# Fitting a nanobody to the exposed strands of Gar1

The site on Gar1, an H/ACA RNA-protein complex component from a Hadesarchaea archaeon, posed a problem of mixed chemistry. Its strands displayed aromatic and aliphatic side chains beside arginines, a histidine and an aspartate, so a binder had to cover a greasy surface while accommodating the charges around it. The binder was a 123-residue nanobody.

Target sequence: MREAARKPGGRMKRVGRLLHRTTRGLVARLEAPQKLGEPLLVRGKGEVGRIFDLFGPVSRPYALIRPRKGLGEEELASLLGKELYVEGGR

Starting nanobody: QVQLQESGGGLVQAGGSLRLSCTASGRTSGIFVMGWFRQAPGKDREFVAAIDFIDGDTDNAGSVKGRFTISRDNAKNTVYLQMNSLKPEDTAVYYCAALAFDGDDDDDVNKYWGQGTQVTVSS

Here is the predicted structure of the unmutated complex.
Amino acid sequence: MREAARKPGGRMKRVGRLLHRTTRGLVARLEAPQKLGEPLLVRGKGEVGRIFDLFGPVSRPYALIRPRKGLGEEELASLLGKELYVEGGR
Amino acid sequence: QVQLQESGGGLVQAGGSLRLSCTASGRTSGIFVMGWFRQAPGKDREFVAAIDFIDGDTDNAGSVKGRFTISRDNAKNTVYLQMNSLKPEDTAVYYCAALAFDGDDDDDVNKYWGQGTQVTVSS
């Protein structure tokens, strides 16, 4: 399923950056309000996960992210420090 | 696991000051952010302030900016919320919260809450 990580169509809005990886999740710092369940994307890899919890100020929350199925440990490790996007036109 | 204990709440007159403390115990080495939330009667819980343990950055809600300051005492595993120029609308239960890596080899992240401490600002 590695080839399923296609580039998103349409406009993409940068919303933050991945900070940490865990065996069961990812942690990001966001720079814009987001909602639970929001898909998060990395340029060149497509969707990497979805927000399952938020912490902190609405405008700059920490996001706990459940990675999408099919990302292996090496791929998760490669995501650290990457910029995160959402699709425009929610 | 992480346990959070708030203290320092109480009754204070408008214009006064109060300092809340939150001490973390248990597996505290994995904590990477701590902060304060509050819940007033009839309202949703709202963010107040946070301090990032990795880079030292702090954030405050707009409603308390310039009046409240979050700080950390590294020696005691404690964060403080200094609340100045208090207003009746600051009346709430204040909750300490933390995000921590707390699985084997710090491979998971959990959110922890304290029990809350009441702050009442009379006018």

All structures and outcomes here came from prediction, not experiment. Residues are numbered sequentially along each chain, not by an antibody scheme.

In the starting model, the nanobody's V33, F37, A97, L99 and K111 surrounded Gar1 F55, while its D57, D59 and D108 paired with target arginines. Each step was compared with the reference, the best design up to that point.

## K111L

With K111L, predicted affinity fell. In CDR3, the lysine had formed a salt bridge with Gar1 D53, hydrogen-bonded to the backbone of L54 and lain against F55. Leucine could supply neither polar interaction, a plausible reason why the variant could not be docked with confidence. The starting design remained the reference.

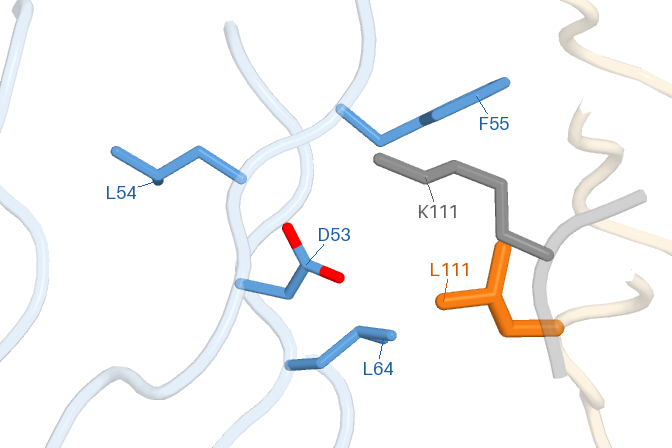
K111L beside Gar1 D53, L54, F55 and L64, with the old side chain gray, the new one orange and target residues blue. Only one of the repeated predictions is pictured each time, with dashes for its possible hydrogen bonds; the discussion ignores those that don't recur across predictions.

## D59N

Incorporating D59N reduced predicted affinity. This CDR2 aspartate had bridged Gar1 R29 and R60 and rested on P57. Asparagine preserved the size but removed the charge, and no reliable pose emerged, suggesting that the arginines needed a carboxylate. The aspartate stayed.

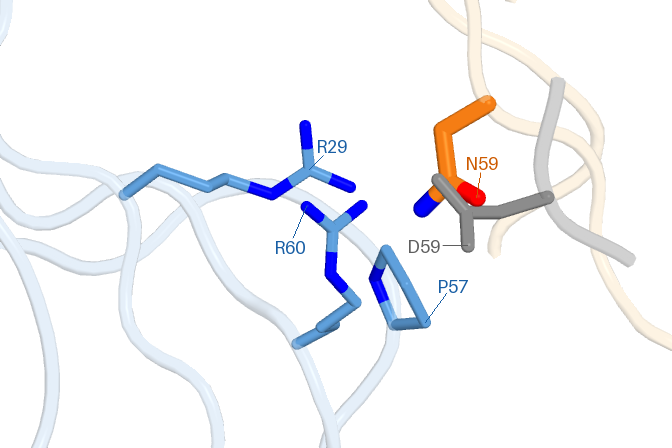
D59N with Gar1 R29, P57 and R60.

## D57G

D57G against the reference was a tie in predicted binding. Glycine gave up this CDR2 position's salt bridge to Gar1 R60. Elsewhere, nanobody D52 gained packing on the target's Y62, and nanobody K111 lost its backbone hydrogen bond. The bridge seemed dispensable, perhaps because D59 also engaged R60, but the mutation was not kept.

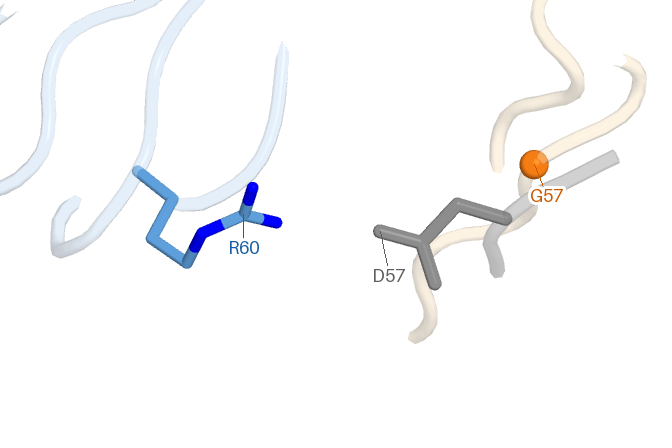
D57G near Gar1 R60.

## I54V

With I54V, the modeled nanobody held Gar1 about as firmly as before. Both side chains at this CDR2 position merely grazed the target's H20, so removing a methyl group changed little. The reference stood.

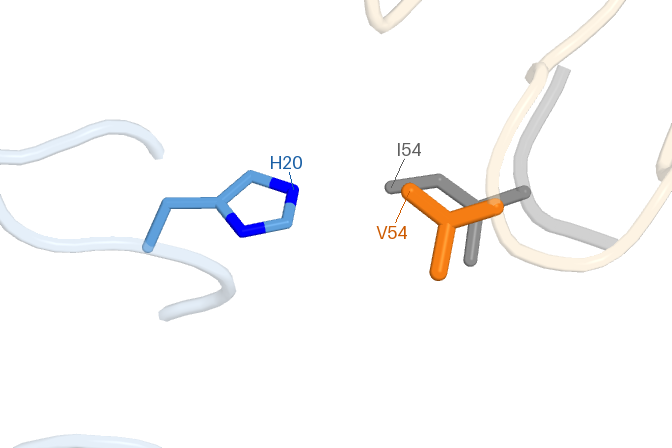
I54V next to Gar1 H20.

## I54V, L99V and K111L

When I54V, L99V and K111L were modeled together, the complex was greatly stabilized, and this variant became the reference. V54 now packed against Gar1 H20. In CDR3, L99 had contacted the target's F55 and Y62, whereas V99 contacted V27, F55 and L64. L111 replaced the lysine's polar interactions with packing on Gar1 D53 and F55.

The neighbors adjusted too. Nanobody F32 reached Gar1 T22, A50 reached F55, and D52 switched its hydrogen bond from Y62 to H20, while F101 lost touch with H20. Alone, K111L had hurt and I54V had been neutral, so context evidently mattered. A shorter residue 99 may have let the surfaces settle differently, but L99V was never tested separately, and the credit belonged to the combination.

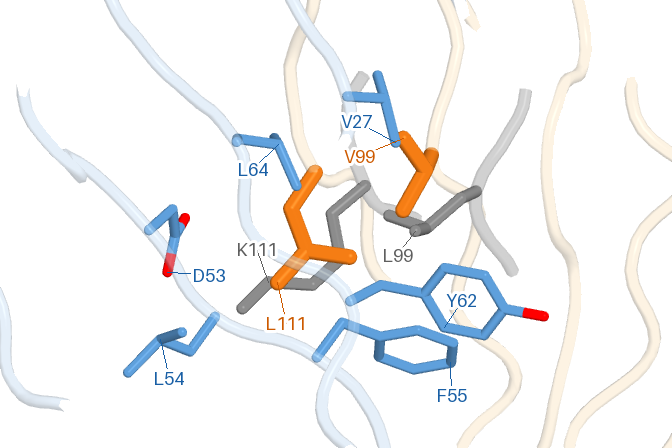
K111L and L99V with Gar1 V27, D53, L54, F55, Y62 and L64.

## L111E

With L111E, predicted affinity dropped sharply and no dependable pose remained. The leucine had lain against Gar1 D53 and F55. Glutamate would bring a negative charge up to that aspartate and aromatic ring, probably incurring both repulsion and a desolvation cost. Leucine was retained.

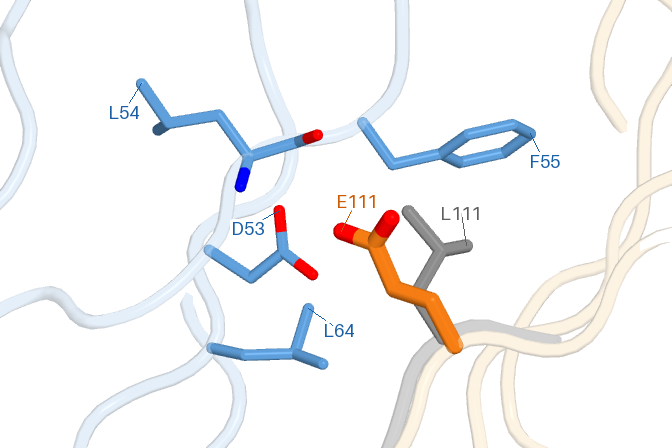
L111E, with the variant laid onto the earlier pose, beside Gar1 D53, L54, F55 and L64.

## D59E

Incorporating D59E greatly reduced predicted affinity, leaving the docking uncertain. Glutamate kept the charge that had paired with Gar1 R29 and R60 but carried it one methylene farther out. Together with D59N, this suggested that the site beside the target's P57 required both the charge and the short reach of aspartate, which stayed.

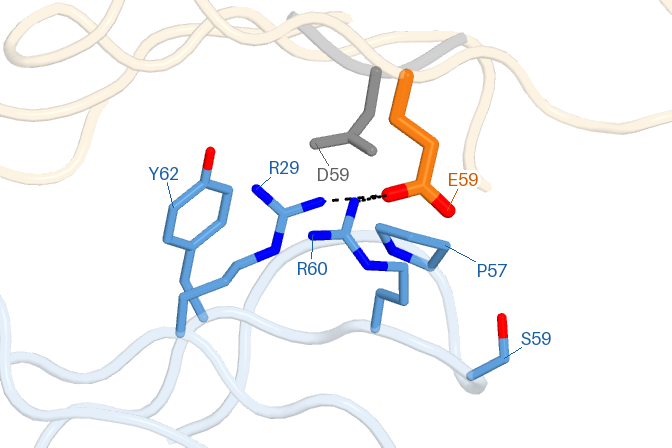
D59E among Gar1 R29, P57, S59, R60 and Y62.

## V33T

Between V33T and the reference, predicted binding strongly favored the reference. This CDR1 valine had packed on Gar1 F55 and Y62, and the variant had no convincing pose. Threonine has nearly the same shape, so the likely cost was burying a hydroxyl against two aromatic rings.

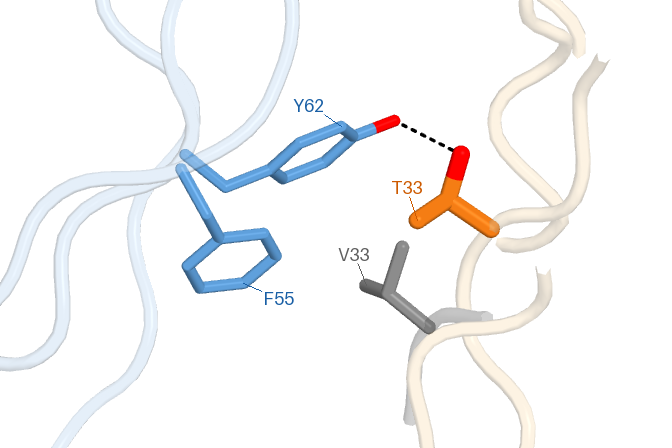
V33T against Gar1 F55 and Y62.

## D106P

With D106P, the nanobody was predicted to hold Gar1 about as firmly. In the reference, this CDR3 aspartate packed and formed a salt bridge with the target's R24, which proline only brushed. Water may have competed well with an ion pair on this loop, making it cheap to lose. The mutation was not adopted.

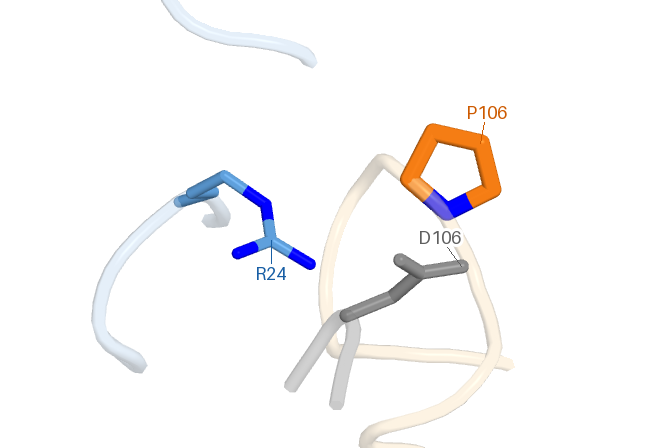
D106P near Gar1 R24, with the old binder laid onto the new pose.

## V109L

When V109L was modeled, the complex was stabilized, and the variant became the reference. Both side chains at this CDR3 position packed on Gar1 G25, V27, F52 and L64. Since the partners were unchanged, the contacts alone did not explain the gain, though the longer leucine may have filled this hydrophobic patch more completely.

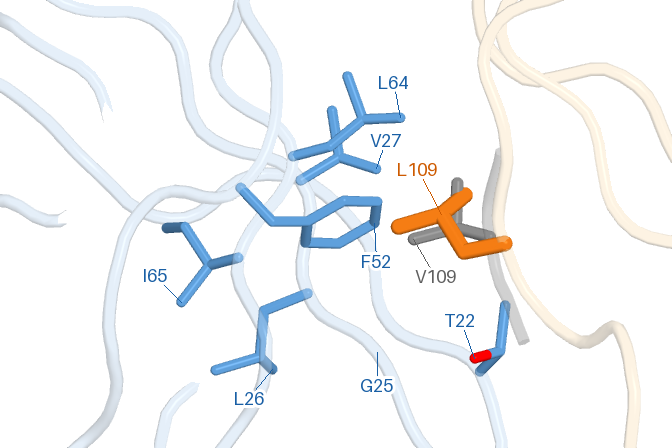
V109L with Gar1 T22, G25, L26, V27, F52, L64 and I65.

## D107S

With D107S, predicted affinity stayed about where it was. Neither aspartate nor serine at this CDR3 position made a persistent target contact in these models, consistent with the indifference. D107 remained.

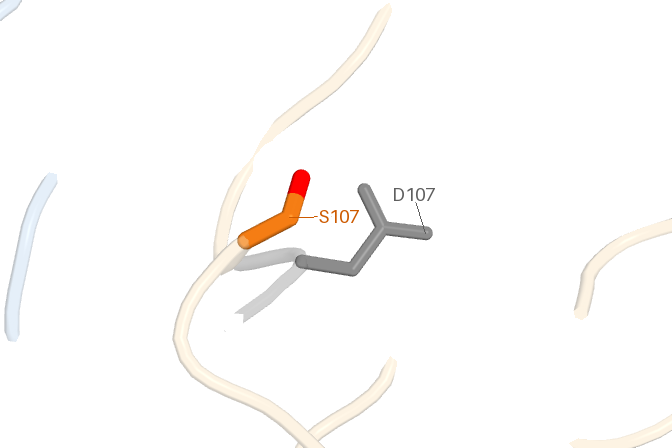
D107S, with no target residue close enough to be drawn.

## V99T

Incorporating V99T cut predicted affinity severely, and the nanobody could no longer be placed reliably. The valine had sat on Gar1 F55 and L64. As at position 33, exchanging a methyl for a hydroxyl probably put a polar group where it had no partner. Valine stayed.

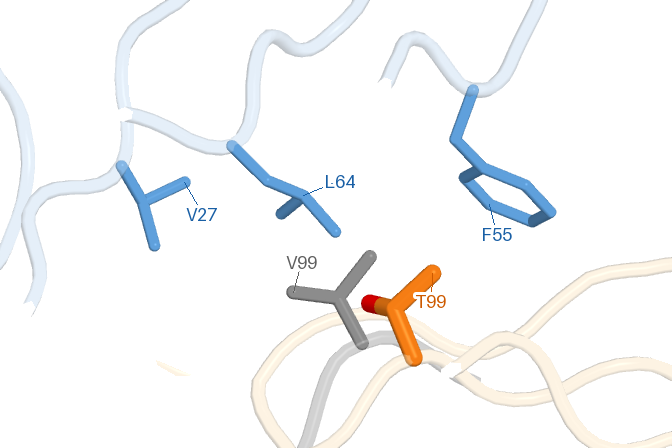
V99T facing Gar1 V27, F55 and L64.

## F101A

In predicted binding, F101A had the advantage over the reference and replaced it. Phenylalanine and alanine at this CDR3 position both packed on Gar1 T22, so the ring was unnecessary for that contact. Removing it may have eased crowding in the loop, but the contacts offered no clear explanation.

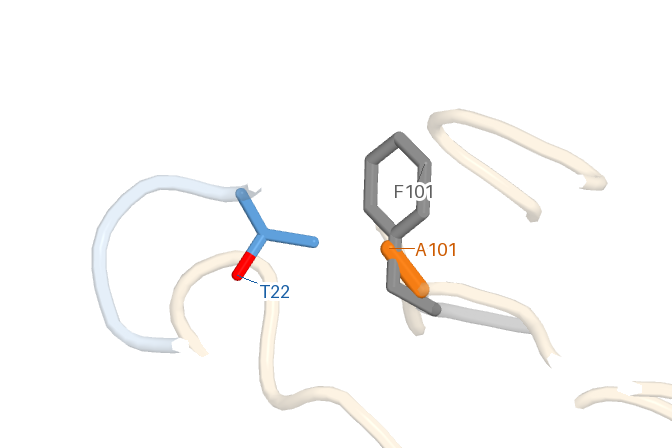
F101A beside Gar1 T22.

## V99Y

With V99Y, the modeled nanobody held Gar1 far less firmly, and its pose was unresolved. Valine had fitted against the target's V27, F55 and L64, where tyrosine was probably too bulky. Taken with V99T, this pointed to a space suited to a compact, nonpolar side chain. The mutation was dropped.

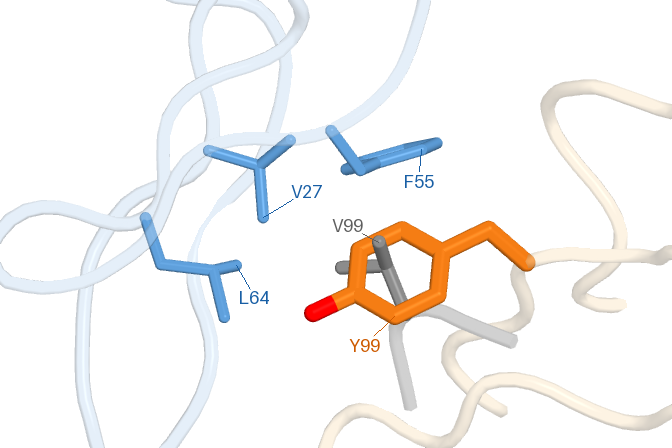
V99Y with Gar1 V27, F55 and L64.

## D106S

When D106S was modeled, the complex was essentially unaffected. Serine lost the salt bridge and packing with Gar1 R24, while nanobody D107 gained a hydrogen bond to the backbone of the target's T23. As with proline, the ion pair appeared optional. The reference was unchanged.

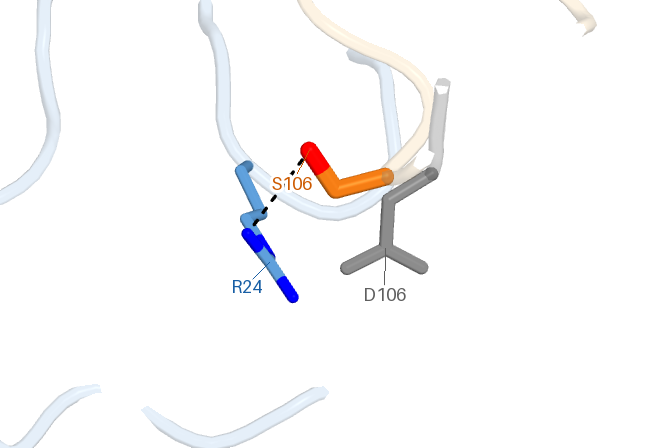
D106S near Gar1 R24.

## F32M, D57Y and D107L

With F32M, D57Y and D107L, predicted affinity fell steeply. In the reference, CDR1's F32 covered Gar1 H20, T22 and V27, D57 now paired with R29, and D107 now hydrogen-bonded to T22 and T23. The variant removed an aromatic ring and two carboxylates at once and yielded no trustworthy pose, so no single mutation could be blamed. None was kept.

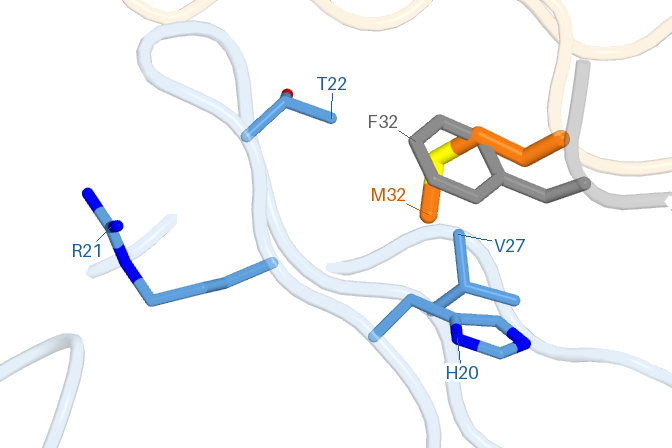
F32M with Gar1 H20, R21, T22 and V27.

## G35F

Incorporating G35F lowered predicted affinity drastically, with no well-defined complex. This CDR1 glycine had only skimmed Gar1 F55. The apparent gap was probably too small for a phenyl ring, which would crowd either F55 or the nanobody residues around it. Glycine stayed.

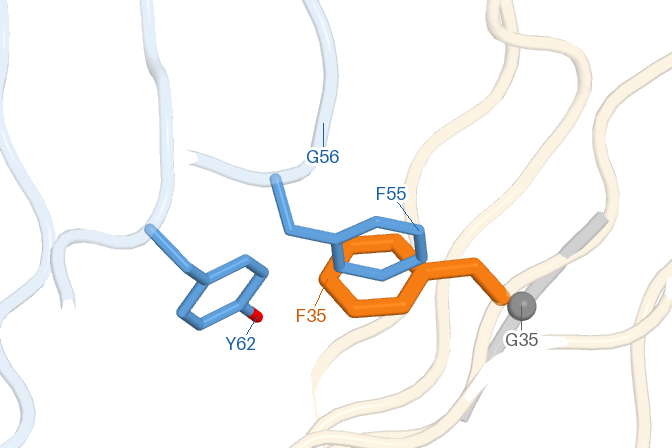
G35F, with the variant laid onto the earlier pose, near Gar1 F55, G56 and Y62.

## F32W, V54I and D107Q

Against F32W, V54I and D107Q together, the reference kept a large lead in predicted binding. W32 still packed on Gar1 H20 and T22 but no longer on V27. I54 contacted H20 as valine had, and Q107 lost the aspartate's hydrogen bonds, only glancing off the target's T22 and T23. Either loss could have contributed, but the effects could not be separated.

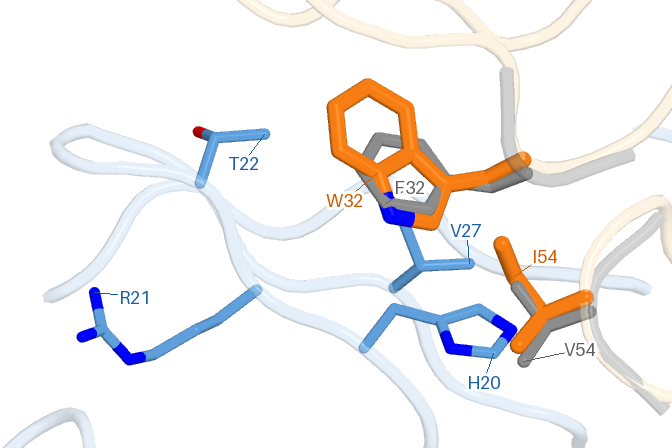
F32W and V54I with Gar1 H20, R21, T22 and V27.

## G35A, A97G and L109T

With G35A, A97G and L109T, the nanobody was predicted to hold Gar1 much less firmly. A35 gained packing on the target's F55, while G97 in CDR3 largely surrendered it. L109 had covered Gar1 T22, G25, V27, F52 and L64, whereas threonine made only marginal contact with R24 and F52. Nanobody A50, A101 and D106 also lost packing on F55, T22 and R24, respectively. Uncovering the patch beneath residue 109 was a plausible cause, though it was not isolated. The variant was discarded.

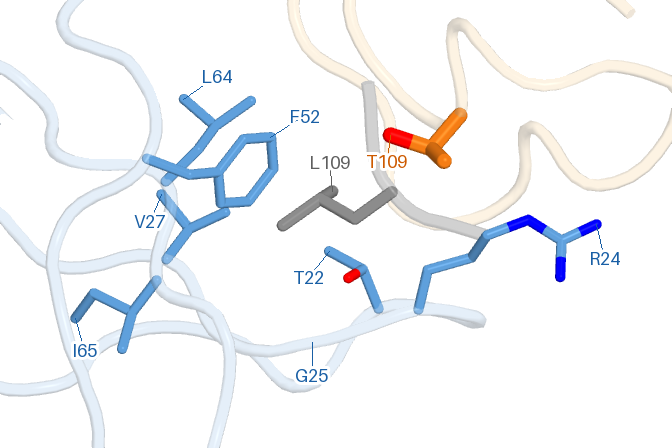
L109T with Gar1 T22, R24, G25, V27, F52, L64 and I65.

## What Gar1 asked of a binder

The best design carried I54V, L99V, F101A, V109L and K111L. Its modeled interface was confident, and its predicted binding was far better than that of the start.

Final nanobody: QVQLQESGGGLVQAGGSLRLSCTASGRTSGIFVMGWFRQAPGKDREFVAAIDFVDGDTDNAGSVKGRFTISRDNAKNTVYLQMNSLKPEDTAVYYCAAVAADGDDDDDLNLYWGQGTQVTVSS

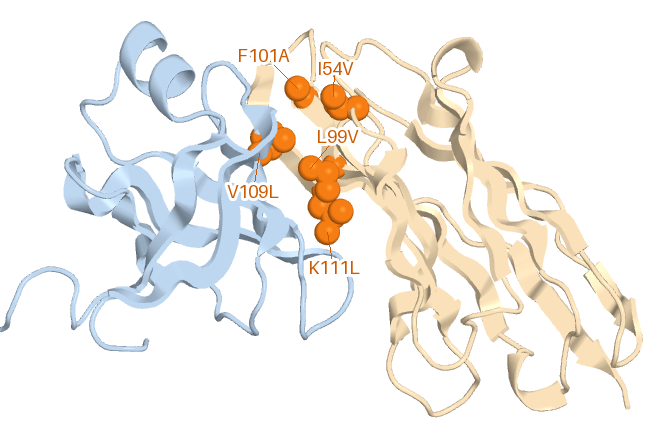
The whole final complex, with Gar1 pale blue, the nanobody pale orange and side chains that differ from the start as orange spheres.

The predictions favored a close-fitting nonpolar surround for Gar1 F55, built from nanobody V33, F37, A50, A97, V99 and L111, with L111 succeeding only alongside V54 and V99. They favored leucine at nanobody position 109 over the target's V27, F52 and L64, and alanine over phenylalanine at 101. Nanobody F32 covered Gar1 H20, T22 and V27, although its replacements were tested only in combinations.

Among the nanobody's charges, the clearest preference was for aspartate at 59, between Gar1 R29 and R60. The salt bridges from 57 and 106 were dispensable when tested singly. The models argued against a hydroxyl at 33 or 99, an aromatic ring at 35 or 99, a negative charge at 111, and either neutralizing or lengthening D59.